# Antibody variants against phosphoribosylglycinamide formyltransferase

The target is phosphoribosylglycinamide formyltransferase from Negativicutes.

Target sequence: MTGEELALEIRKLLLIEGNISETQAAKLIGMSQQNFSQKLKSGTLRYSEVNKLLNALGYEITWNKTKSPNND

Starting Fv, numbered sequentially along each chain: VH: QVQLQQSGAELVRPGASVTLSCKASGYPLSKLFVHWVKQTPVHGLEWIGTIYAYVDSIAYNQKFKGKAILTAGKSSSTAYMELRSLTSEDSAVYYCTGGIVQPKYWGQGTLVTVSA VL: DVVMTQTPLSLPVSLGDQASISCRSSQSAEDEDGDINVHWYLQKPGQSPNLLIYKVSNRASGVPDRFSGSGSGTDFTLKISRVEAEDLGVYFCSQIGEDSLTFGGGTKLEIK

This is the structural model for those sequences.
């Protein structure tokens, strides 16, 4: 997932959860609106920041293994 | 379903302090913006302050700074408001209300009566 | 501080009538994202306020479609297309700012 794709998915999530603005999303994670919007636009949100936002909205990020390495 | 349950009515003397509580069920209180609101016939609904424990954020209406102190217990899923130096002007119904953005869930209200 | 001014203070109606309540803010309610955080509540006798409309025009879950909200800039309106007995009570508009929450003075909807 690219930073641009992540930004789109976050914006979709904010819409689904009640049309939450970027101003309000920044408040959910204790970040200024300017900083949040800049990081979202540039795709530079840290994993910890994305995880904090999703958790504030009741979501969890999970890892799904698609293939196992061959064991000898 | 999210519910906010407030503590019971208080009858207190002038000069005393009282602490009101607001317990959330069905959702972690720390993930809600919890607002405290005073209701009187004269002034209607007045915002006192907001606590958002997820990021340790507290904001107060300037009118209530020094009068009200907001805290929250994350493990108990309970928000608290202490009202200090009570006078008859503090007699009111006090609500807690919460949501992710706008106030959506409302407690049942706590009547505080300050009487000599 | 933002002041929310509601009119009328009292609104007598007959059941089945259309009702309209106005709310004006002293400053633009628009945030940097173009969102308007103006909401409407109904407080029925002996009850806590209940959310009806959020962000100008969005009905809260379980709110009948006879309730609608509109507005822009500083002027906002709540309409009830066919007043029912369960709609009686006091209506409040509100605005949420960065570090503030403001309520209008209320409009009592009552039977004439």
């Amino acid at each position: 997932m690219t930073g641009e794709e992540l930004a789109l998915e976050i914006r979709k999530l904010l819409l689904i959860e009640g049309n939450i603005s970027e101003t309000q999303a920044a408040k959910l994670i204790g970040m200024s609106q300017q900083n949040f919007s800049q990081k979202l636009k540039s795709g530079t949100l840290r994993y910890s920041e994305v995880n904090k936002l999703l958790n504030a909205l009741g979501y969890e990020i999970t890892w799904n293994k698609t293939k196992s390495p061959n064991n000898d | 379903q999210v519910q906010l349950q407030q503590s019971g009515a208080e009858l207190v003397r002038p000069g005393a302090s009282v602490t009101l509580s607001c317990k959330a069920s069905g959702y972690p209180l720390s993930k809600l913006f919890v607002h405290w609101v005073k209701q009187t016939p004269v002034h209607g609904l007045e915002w006192i302050g907001t606590i958002y424990a997820y990021v340790d954020s507290i904001a107060y209406n300037q009118k209530f700074k020094g009068k009200a102190i907001l805290t929250a217990g994350k493990s108990s899923s309970t928000a608290y408001m202490e009202l200090r130096s009570l006078t008859s002007e503090d007699s009111a119904v006090y609500y807690c209300t919460g949501g992710i953005v706008q106030p959506k869930y409302w407690g049942q209200g706590t009547l505080v009566t300050v009487s000599a | 501080d933002v002041v929310m001014t509601q009119t009328p203070l009292s609104l007598p109606v007959s059941l089945g009538d259309q009702a309209s309540i106005s709310c004006r803010s002293s400053q633009s309610a628009e945030d940097e994202d173009g969102d308007i955080n103006v909401h409407w509540y109904l407080q029925k006798p002996g009850q806590s306020p209940n959310l009806l409309i959020y962000k100008v025009s969005n009905r809260a879950s379980g709110v009948p479609d006879r309730f609608s909200g509109s507005g822009s800039g500083t002027d906002f309106t709540l309409k009830i297309s066919r007043v029912e007995a369960e709609d009686l009570g006091v209506y409040f508009c509100s605005q949420i700012g960065e570090d503030s929450l403001t309520f209008g003075g209320g409009t009592k909807l009552e039977i004439k």

All structures and binding effects here are predictions, and experiments might show otherwise.

## The heavy chain around target Leu28

Heavy Tyr52Met brings a large predicted loss in complex formation relative to the starting design, which serves as the baseline. This CDR-H2 tyrosine rests against target Leu28 and hydrogen bonds to its backbone. The variant has no reliable pose, but methionine lacks both ring and hydroxyl, which may explain the loss.

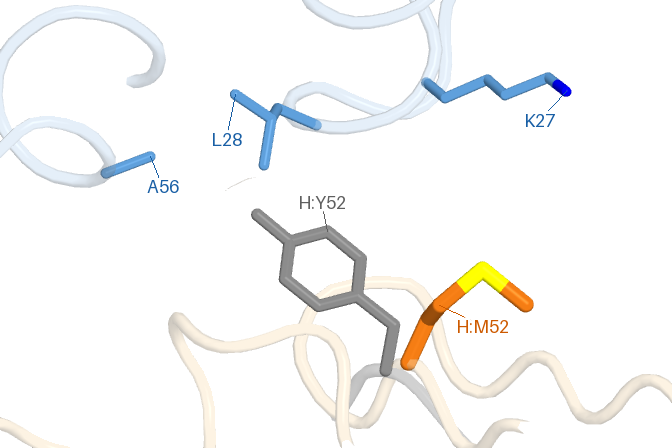
Heavy Tyr52Met, with the old side chain gray, the new one orange, and target Lys27, Leu28 and Ala56 blue. The close-ups each come from a single predicted structure, whose polar contacts are dashed; some don't hold up in repeat predictions, and the text doesn't count them.

After heavy Phe33Ile and light Asp35Asn, predicted binding deteriorates. In the baseline, the phenylalanine lies against target Lys27 and Leu28, and the aspartate against target Ser21. Isoleucine may cover less surface than the ring, but the new pose is uncertain and neither swap is isolated.

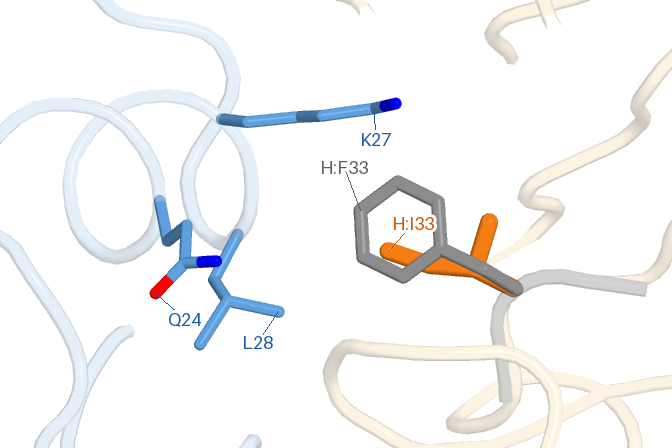
Heavy Phe33Ile beside target Gln24, Lys27 and Leu28.

Heavy Ile100Val with light Lys55Tyr is predicted to weaken affinity greatly. The isoleucine contacts target Leu28 and bonds through its backbone to target Gln24, while the lysine hydrogen bonds to the backbone of target Asn19. No dependable pose shows whether the shorter valine or the missing amine matters more.

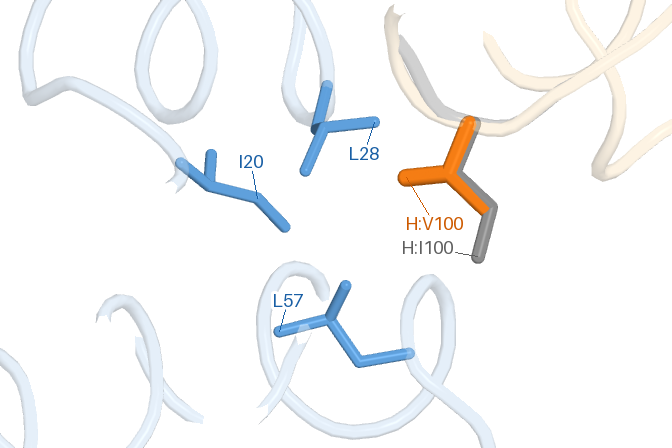
Heavy Ile100Val among target Ile20, Leu28 and Leu57.

## Both chains along target Gly18 to Leu28

With light Asp33Gln, computed affinity shows no real departure from the baseline, and the swap is not kept. The aspartate contacts target Ser21 and Glu22, hydrogen bonding to the backbones of Glu22 and Thr23 and to the Thr23 side chain. Glutamine keeps only that last bond and adds packing against target Gln33. Relief of charge repulsion from target Glu22 may offset the lost contacts.

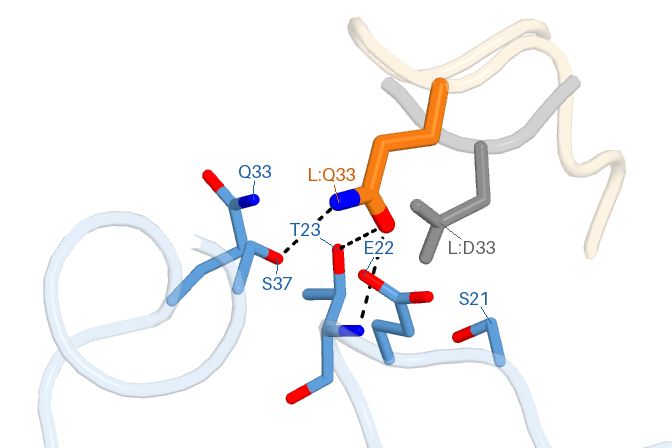
Light Asp33Gln with target Ser21, Glu22, Thr23 and Gln33.

For heavy Phe33Arg with light Asp31Ser, the predicted consequence is a large loss in complex formation. The variant cannot be placed with confidence. Arginine would put a positive charge near target Lys27, and serine may be too short to keep the aspartate's hydrogen bond to target Ser21.

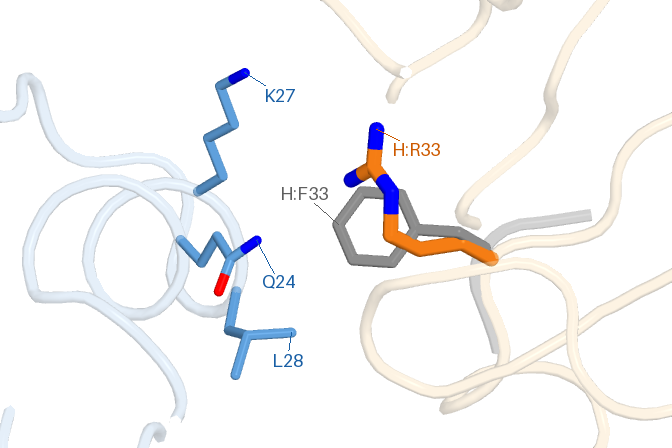
Heavy Phe33Arg beside target Gln24, Lys27 and Leu28.

Modelled binding deteriorates sharply after heavy Tyr52Asp. No trustworthy pose emerges, but a short, charged side chain seems ill suited to covering target Leu28, and a carboxylate cannot donate a hydrogen bond as the tyrosine hydroxyl can.

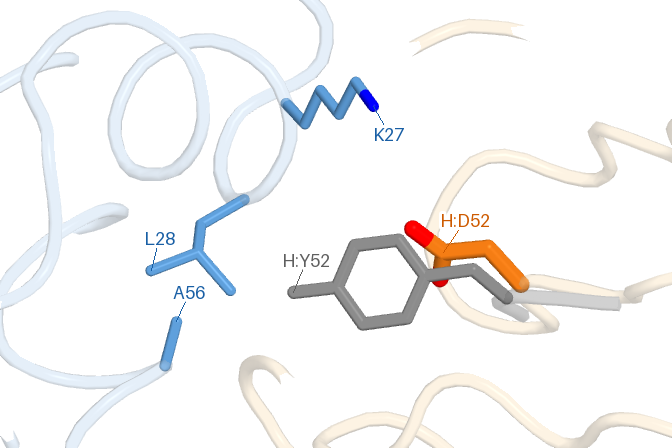
Heavy Tyr52Asp laid onto the baseline pose, with target Lys27, Leu28 and Ala56.

Heavy Val101Asp with light Asp35Val improves predicted affinity. At heavy 101, in CDR-H3, aspartate keeps the packing against target Gln24 but gives up target Ile20, while the new light valine still meets target Ser21. Nearby, light Tyr54 gains contact with target Gly18, and light Lys55 bonds to the Gly18 backbone and rests against target Asn19. The benefit may therefore be indirect, and cannot be assigned to either swap. Both enter the baseline.

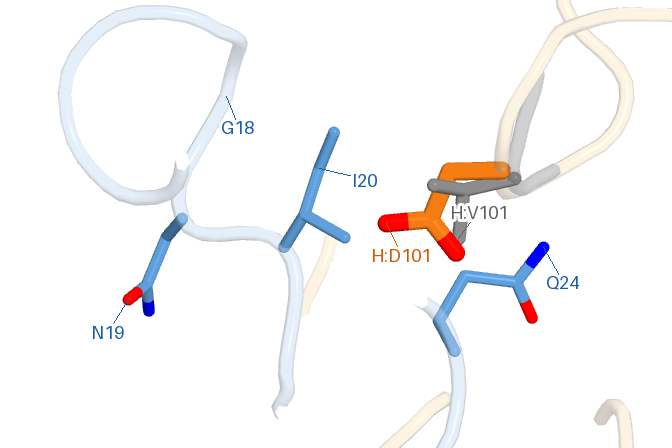
Heavy Val101Asp with target Gly18, Asn19, Ile20 and Gln24.

## The heavy-chain aromatics and CDR-L1

With heavy Lys31Thr and heavy Tyr52Met, computed affinity declines steeply from the new baseline. Threonine touches target Ala56 in place of the lysine's hydrogen bond to the backbone of target Asn55. Methionine still meets target Leu28 but makes no backbone bond, and light Tyr54 leaves target Gly18. Packing alone appears a poor substitute for these hydrogen bonds.

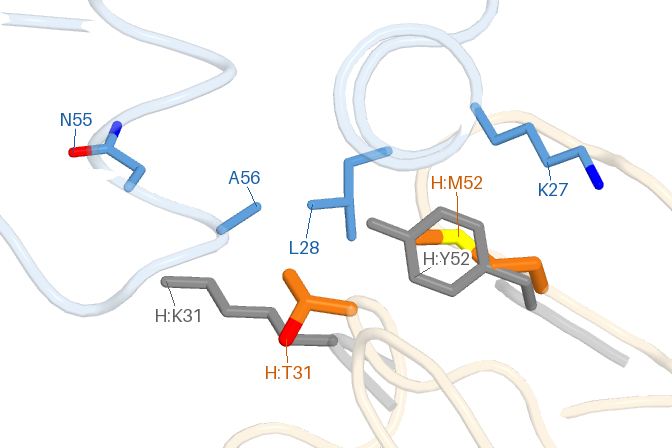
Heavy Lys31Thr and Tyr52Met with target Lys27, Leu28, Asn55 and Ala56.

Heavy Phe33Gln with light Glu32Tyr gives a large loss in predicted complex formation. The swaps remove the ring lying on target Lys27 and Leu28 and enlarge a residue that contacts target Gln33. Without a reliable pose, the cause stays unresolved.

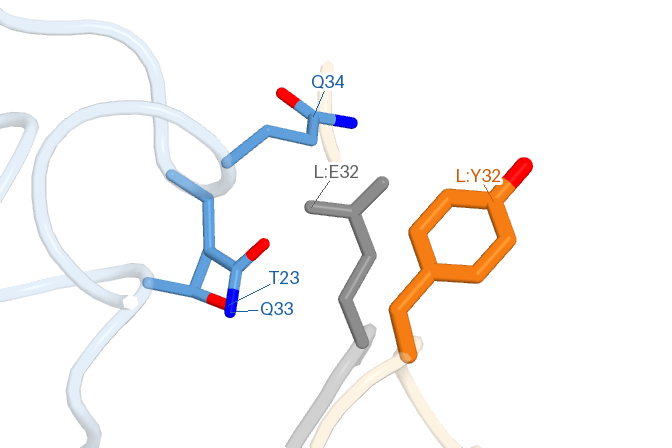
Light Glu32Tyr laid onto the baseline pose, with target Thr23, Gln33 and Gln34.

After heavy Phe33Gln and heavy Tyr54Asp, expected binding deteriorates severely. Heavy Tyr54 normally lies against target Lys52 and Ala56 and hydrogen bonds to the Lys52 backbone. The new arrangement is uncertain, but any attraction between aspartate and that lysine seems insufficient to replace two aromatic rings.

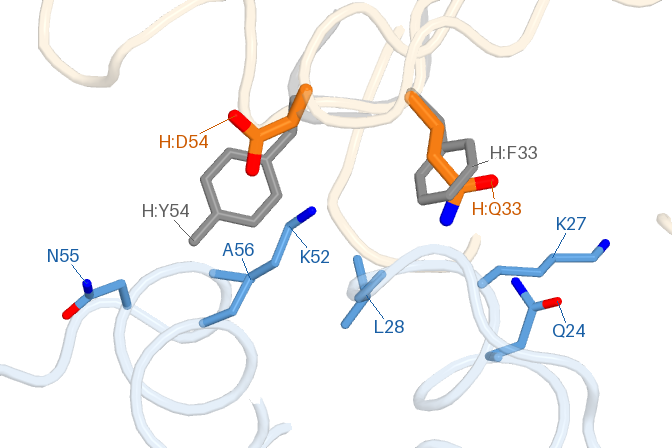
Heavy Phe33Gln and Tyr54Asp with target Lys27, Leu28, Lys52 and Ala56.

Heavy Tyr52Trp with light Asp31Thr greatly weakens predicted affinity, and no convincing pose is found. Tryptophan is aromatic but bulkier, with no hydroxyl to offer the backbone of target Leu28. Threonine may also disturb the aspartate's bond to target Ser21 and its contact with target Thr23.

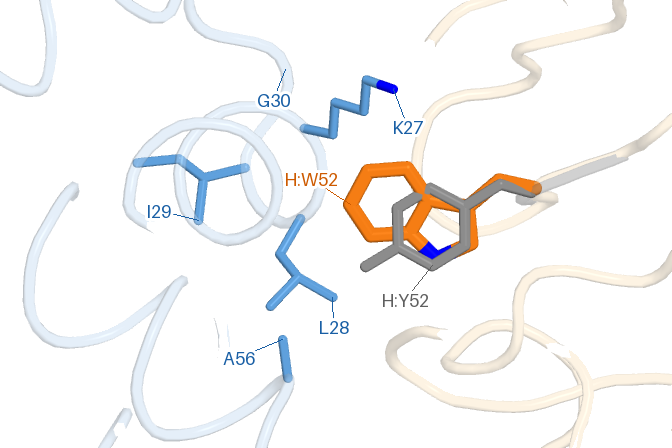
Heavy Tyr52Trp laid onto the baseline pose, with target Leu28, Ile29 and Gly30.

With heavy Tyr52Asp and light Asp33Tyr, computed affinity falls far below the baseline. The light aspartate hydrogen bonds to target Glu22, Thr23 and Gln33, and the variant's contacts cannot be established. Because the heavy swap is already very costly alone, this says little about tyrosine at light 33.

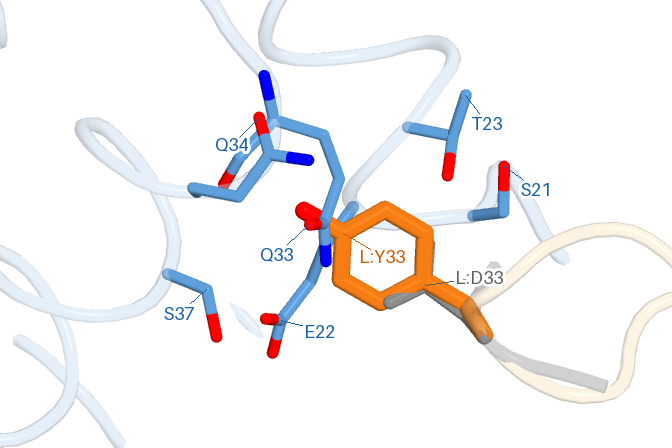
Light Asp33Tyr laid onto the baseline pose, with target Ser21, Glu22, Thr23 and Gln33.

## The light chain around target Ser21 and Glu22

Light Asp31Glu with light Ile96Leu yields a predicted gain in complex formation. Glutamate keeps the hydrogen bond to target Ser21 and turns packing against target Thr23 into another bond, plausibly through its longer reach. Leucine only grazes target Gln24, where isoleucine has no steady target contact. Heavy Phe33 now reaches target Gln24, and light Glu98 meets target Thr23 and bonds through its backbone to target Lys27. In exchange, heavy Tyr27 and light Asp33 lose their bonds to the backbones of target Ala56 and Thr23, respectively, and light Glu32 loosens from target Gln33. Both swaps join the baseline, their separate contributions unknown.

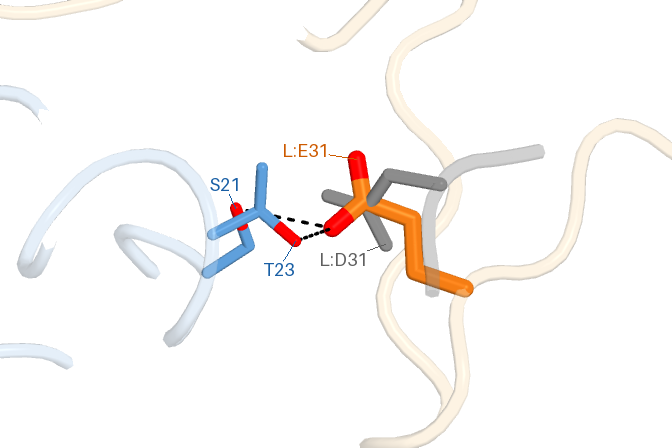
Light Asp31Glu with target Ser21 and Thr23.

Predicted binding improves after light Glu32His. The glutamate only brushes target Gln33, whereas histidine packs against target Glu22 and Gln33 and hydrogen bonds to Glu22 and Ser37. A compact ring that can donate and accept hydrogen bonds probably suits this polar patch, and removing a negative charge near target Glu22 may help. This variant becomes the baseline.

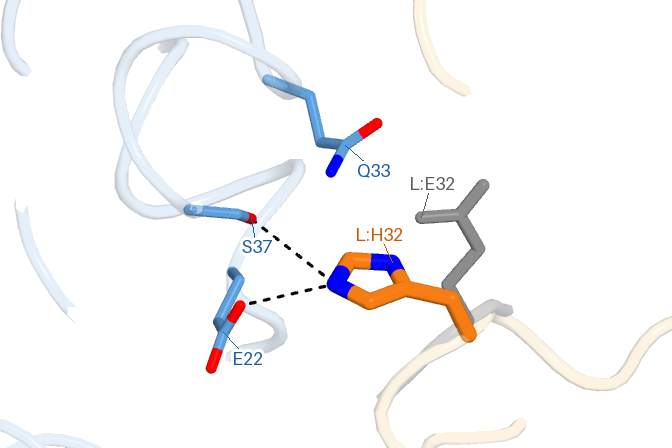
Light Glu32His with target Glu22, Gln33 and Ser37.

## The heavy-chain loops against the target helices

Heavy Tyr52Lys with light Val35Ile strongly weakens modelled affinity. Lysine touches target Leu28 without bonding to its backbone, while isoleucine contacts target Asn19 as well as Ser21. Target Gln24 gains a bond to heavy Asp101 and packing from light Leu96, but loses heavy Phe33 and Ile100. Heavy Tyr54 also loses its bond to target Lys52, suggesting that the disturbance spreads across the heavy loops.

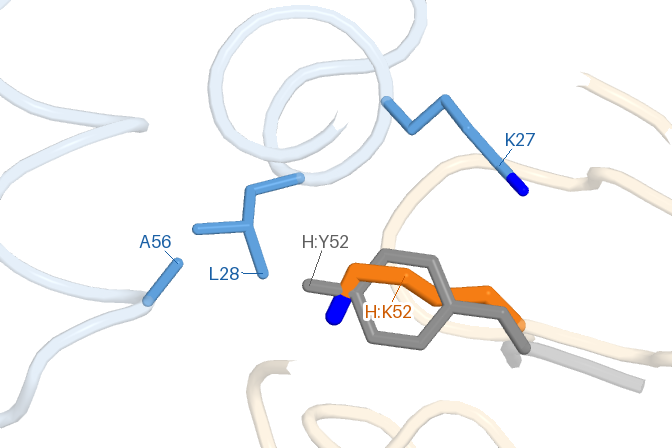
Heavy Tyr52Lys with target Lys27, Leu28 and Ala56.

With heavy Tyr27Arg and heavy Phe33Tyr, expected affinity declines from the baseline. Heavy 27 stays marginal, skimming target Ala56 and now Leu57. The new tyrosine keeps contact with target Lys27 and Leu28 and bonds to the Lys27 backbone, but loses target Gln24. The added bond apparently fails to offset that loss or the arginine.

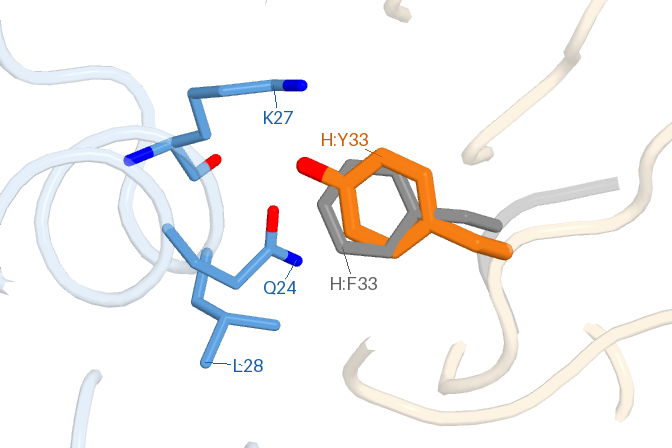
Heavy Phe33Tyr beside target Gln24, Lys27 and Leu28.

Heavy Tyr54Leu with light Glu31Thr causes a large predicted loss in complex formation. Leucine gives up target Lys52 and Ala56 and scarcely reaches Leu28, while threonine trades the bonds to target Ser21 and Thr23 for a faint Ser21 contact. Heavy Lys31 also releases target Asn55. Heavy Tyr27 and light Tyr54 regain target Ala56 and Gly18, respectively, but this seems too little to compensate.

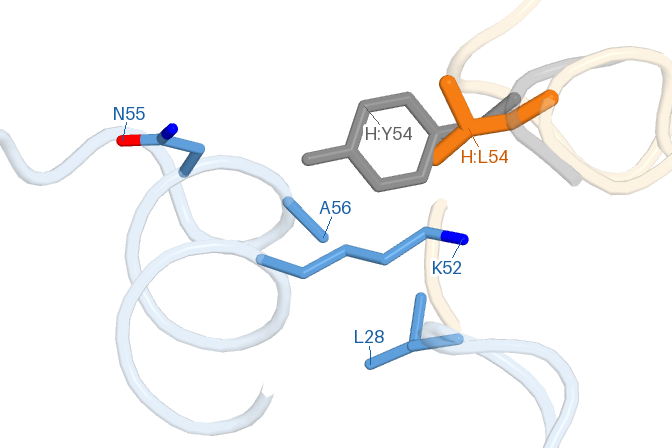
Heavy Tyr54Leu with target Leu28, Lys52, Asn55 and Ala56.

After heavy Ile100Gln and heavy Asp101Gln, computed binding deteriorates sharply. Heavy 100 loses its backbone bond to target Gln24 and makes only glancing contacts, and heavy Phe33 also leaves Gln24. Heavy Gln101 packs against target Ile20 and Gln24, and light Asp99 gains a salt bridge with target Lys27. The lost contacts around target Gln24 may outweigh these additions.

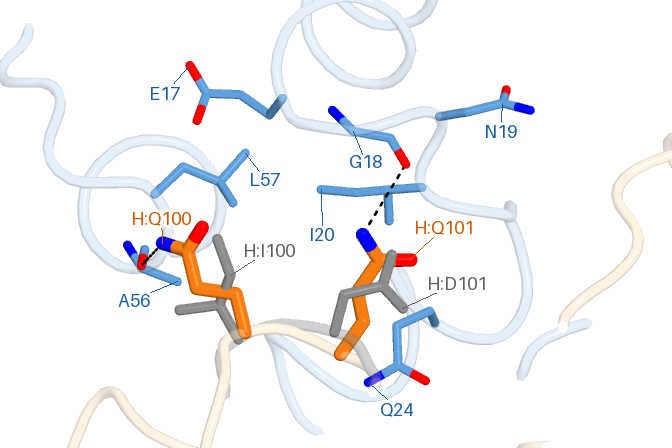
Heavy Ile100Gln and Asp101Gln with target Glu17, Ile20, Gln24 and Leu57.

## The whole interface

The best design carries heavy Val101Asp and light Asp31Glu, Glu32His, Asp35Val and Ile96Leu. Its interface is modelled with confidence, and it is predicted to bind far better than the start.

Final sequence: VH: QVQLQQSGAELVRPGASVTLSCKASGYPLSKLFVHWVKQTPVHGLEWIGTIYAYVDSIAYNQKFKGKAILTAGKSSSTAYMELRSLTSEDSAVYYCTGGIDQPKYWGQGTLVTVSA VL: DVVMTQTPLSLPVSLGDQASISCRSSQSAEEHDGVINVHWYLQKPGQSPNLLIYKVSNRASGVPDRFSGSGSGTDFTLKISRVEAEDLGVYFCSQLGEDSLTFGGGTKLEIK

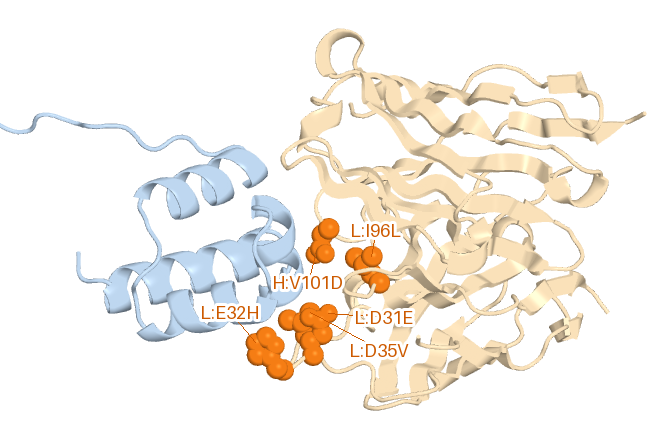
The final complex, with the target pale blue, the binder pale orange and side chains that differ from the start as orange spheres.

The predictions favor an aromatic heavy-chain core: Phe33 across target Gln24, Lys27 and Leu28, with Tyr52 and Tyr54 both packing and bonding to the target backbone at Leu28 and Lys52. The evidence is firmest for heavy Tyr52, the only one of these replaced alone. The predictions also favor keeping heavy Lys31, heavy Ile100 and light Lys55, although each is tested only in a pair.

In CDR-L1, they favor polar side chains with enough reach: glutamate at light 31 for target Ser21 and Thr23, and histidine at light 32 for target Glu22 and Ser37. Only the histidine's benefit is isolated, as light Glu31 comes with light Leu96, and heavy Asp101 with light Val35. Light 33 accepts aspartate or glutamine. The swaps to avoid, by these predictions, are those that replace the core aromatics, even with other rings, or that give up the heavy chain's backbone hydrogen bonds for packing or a salt bridge elsewhere.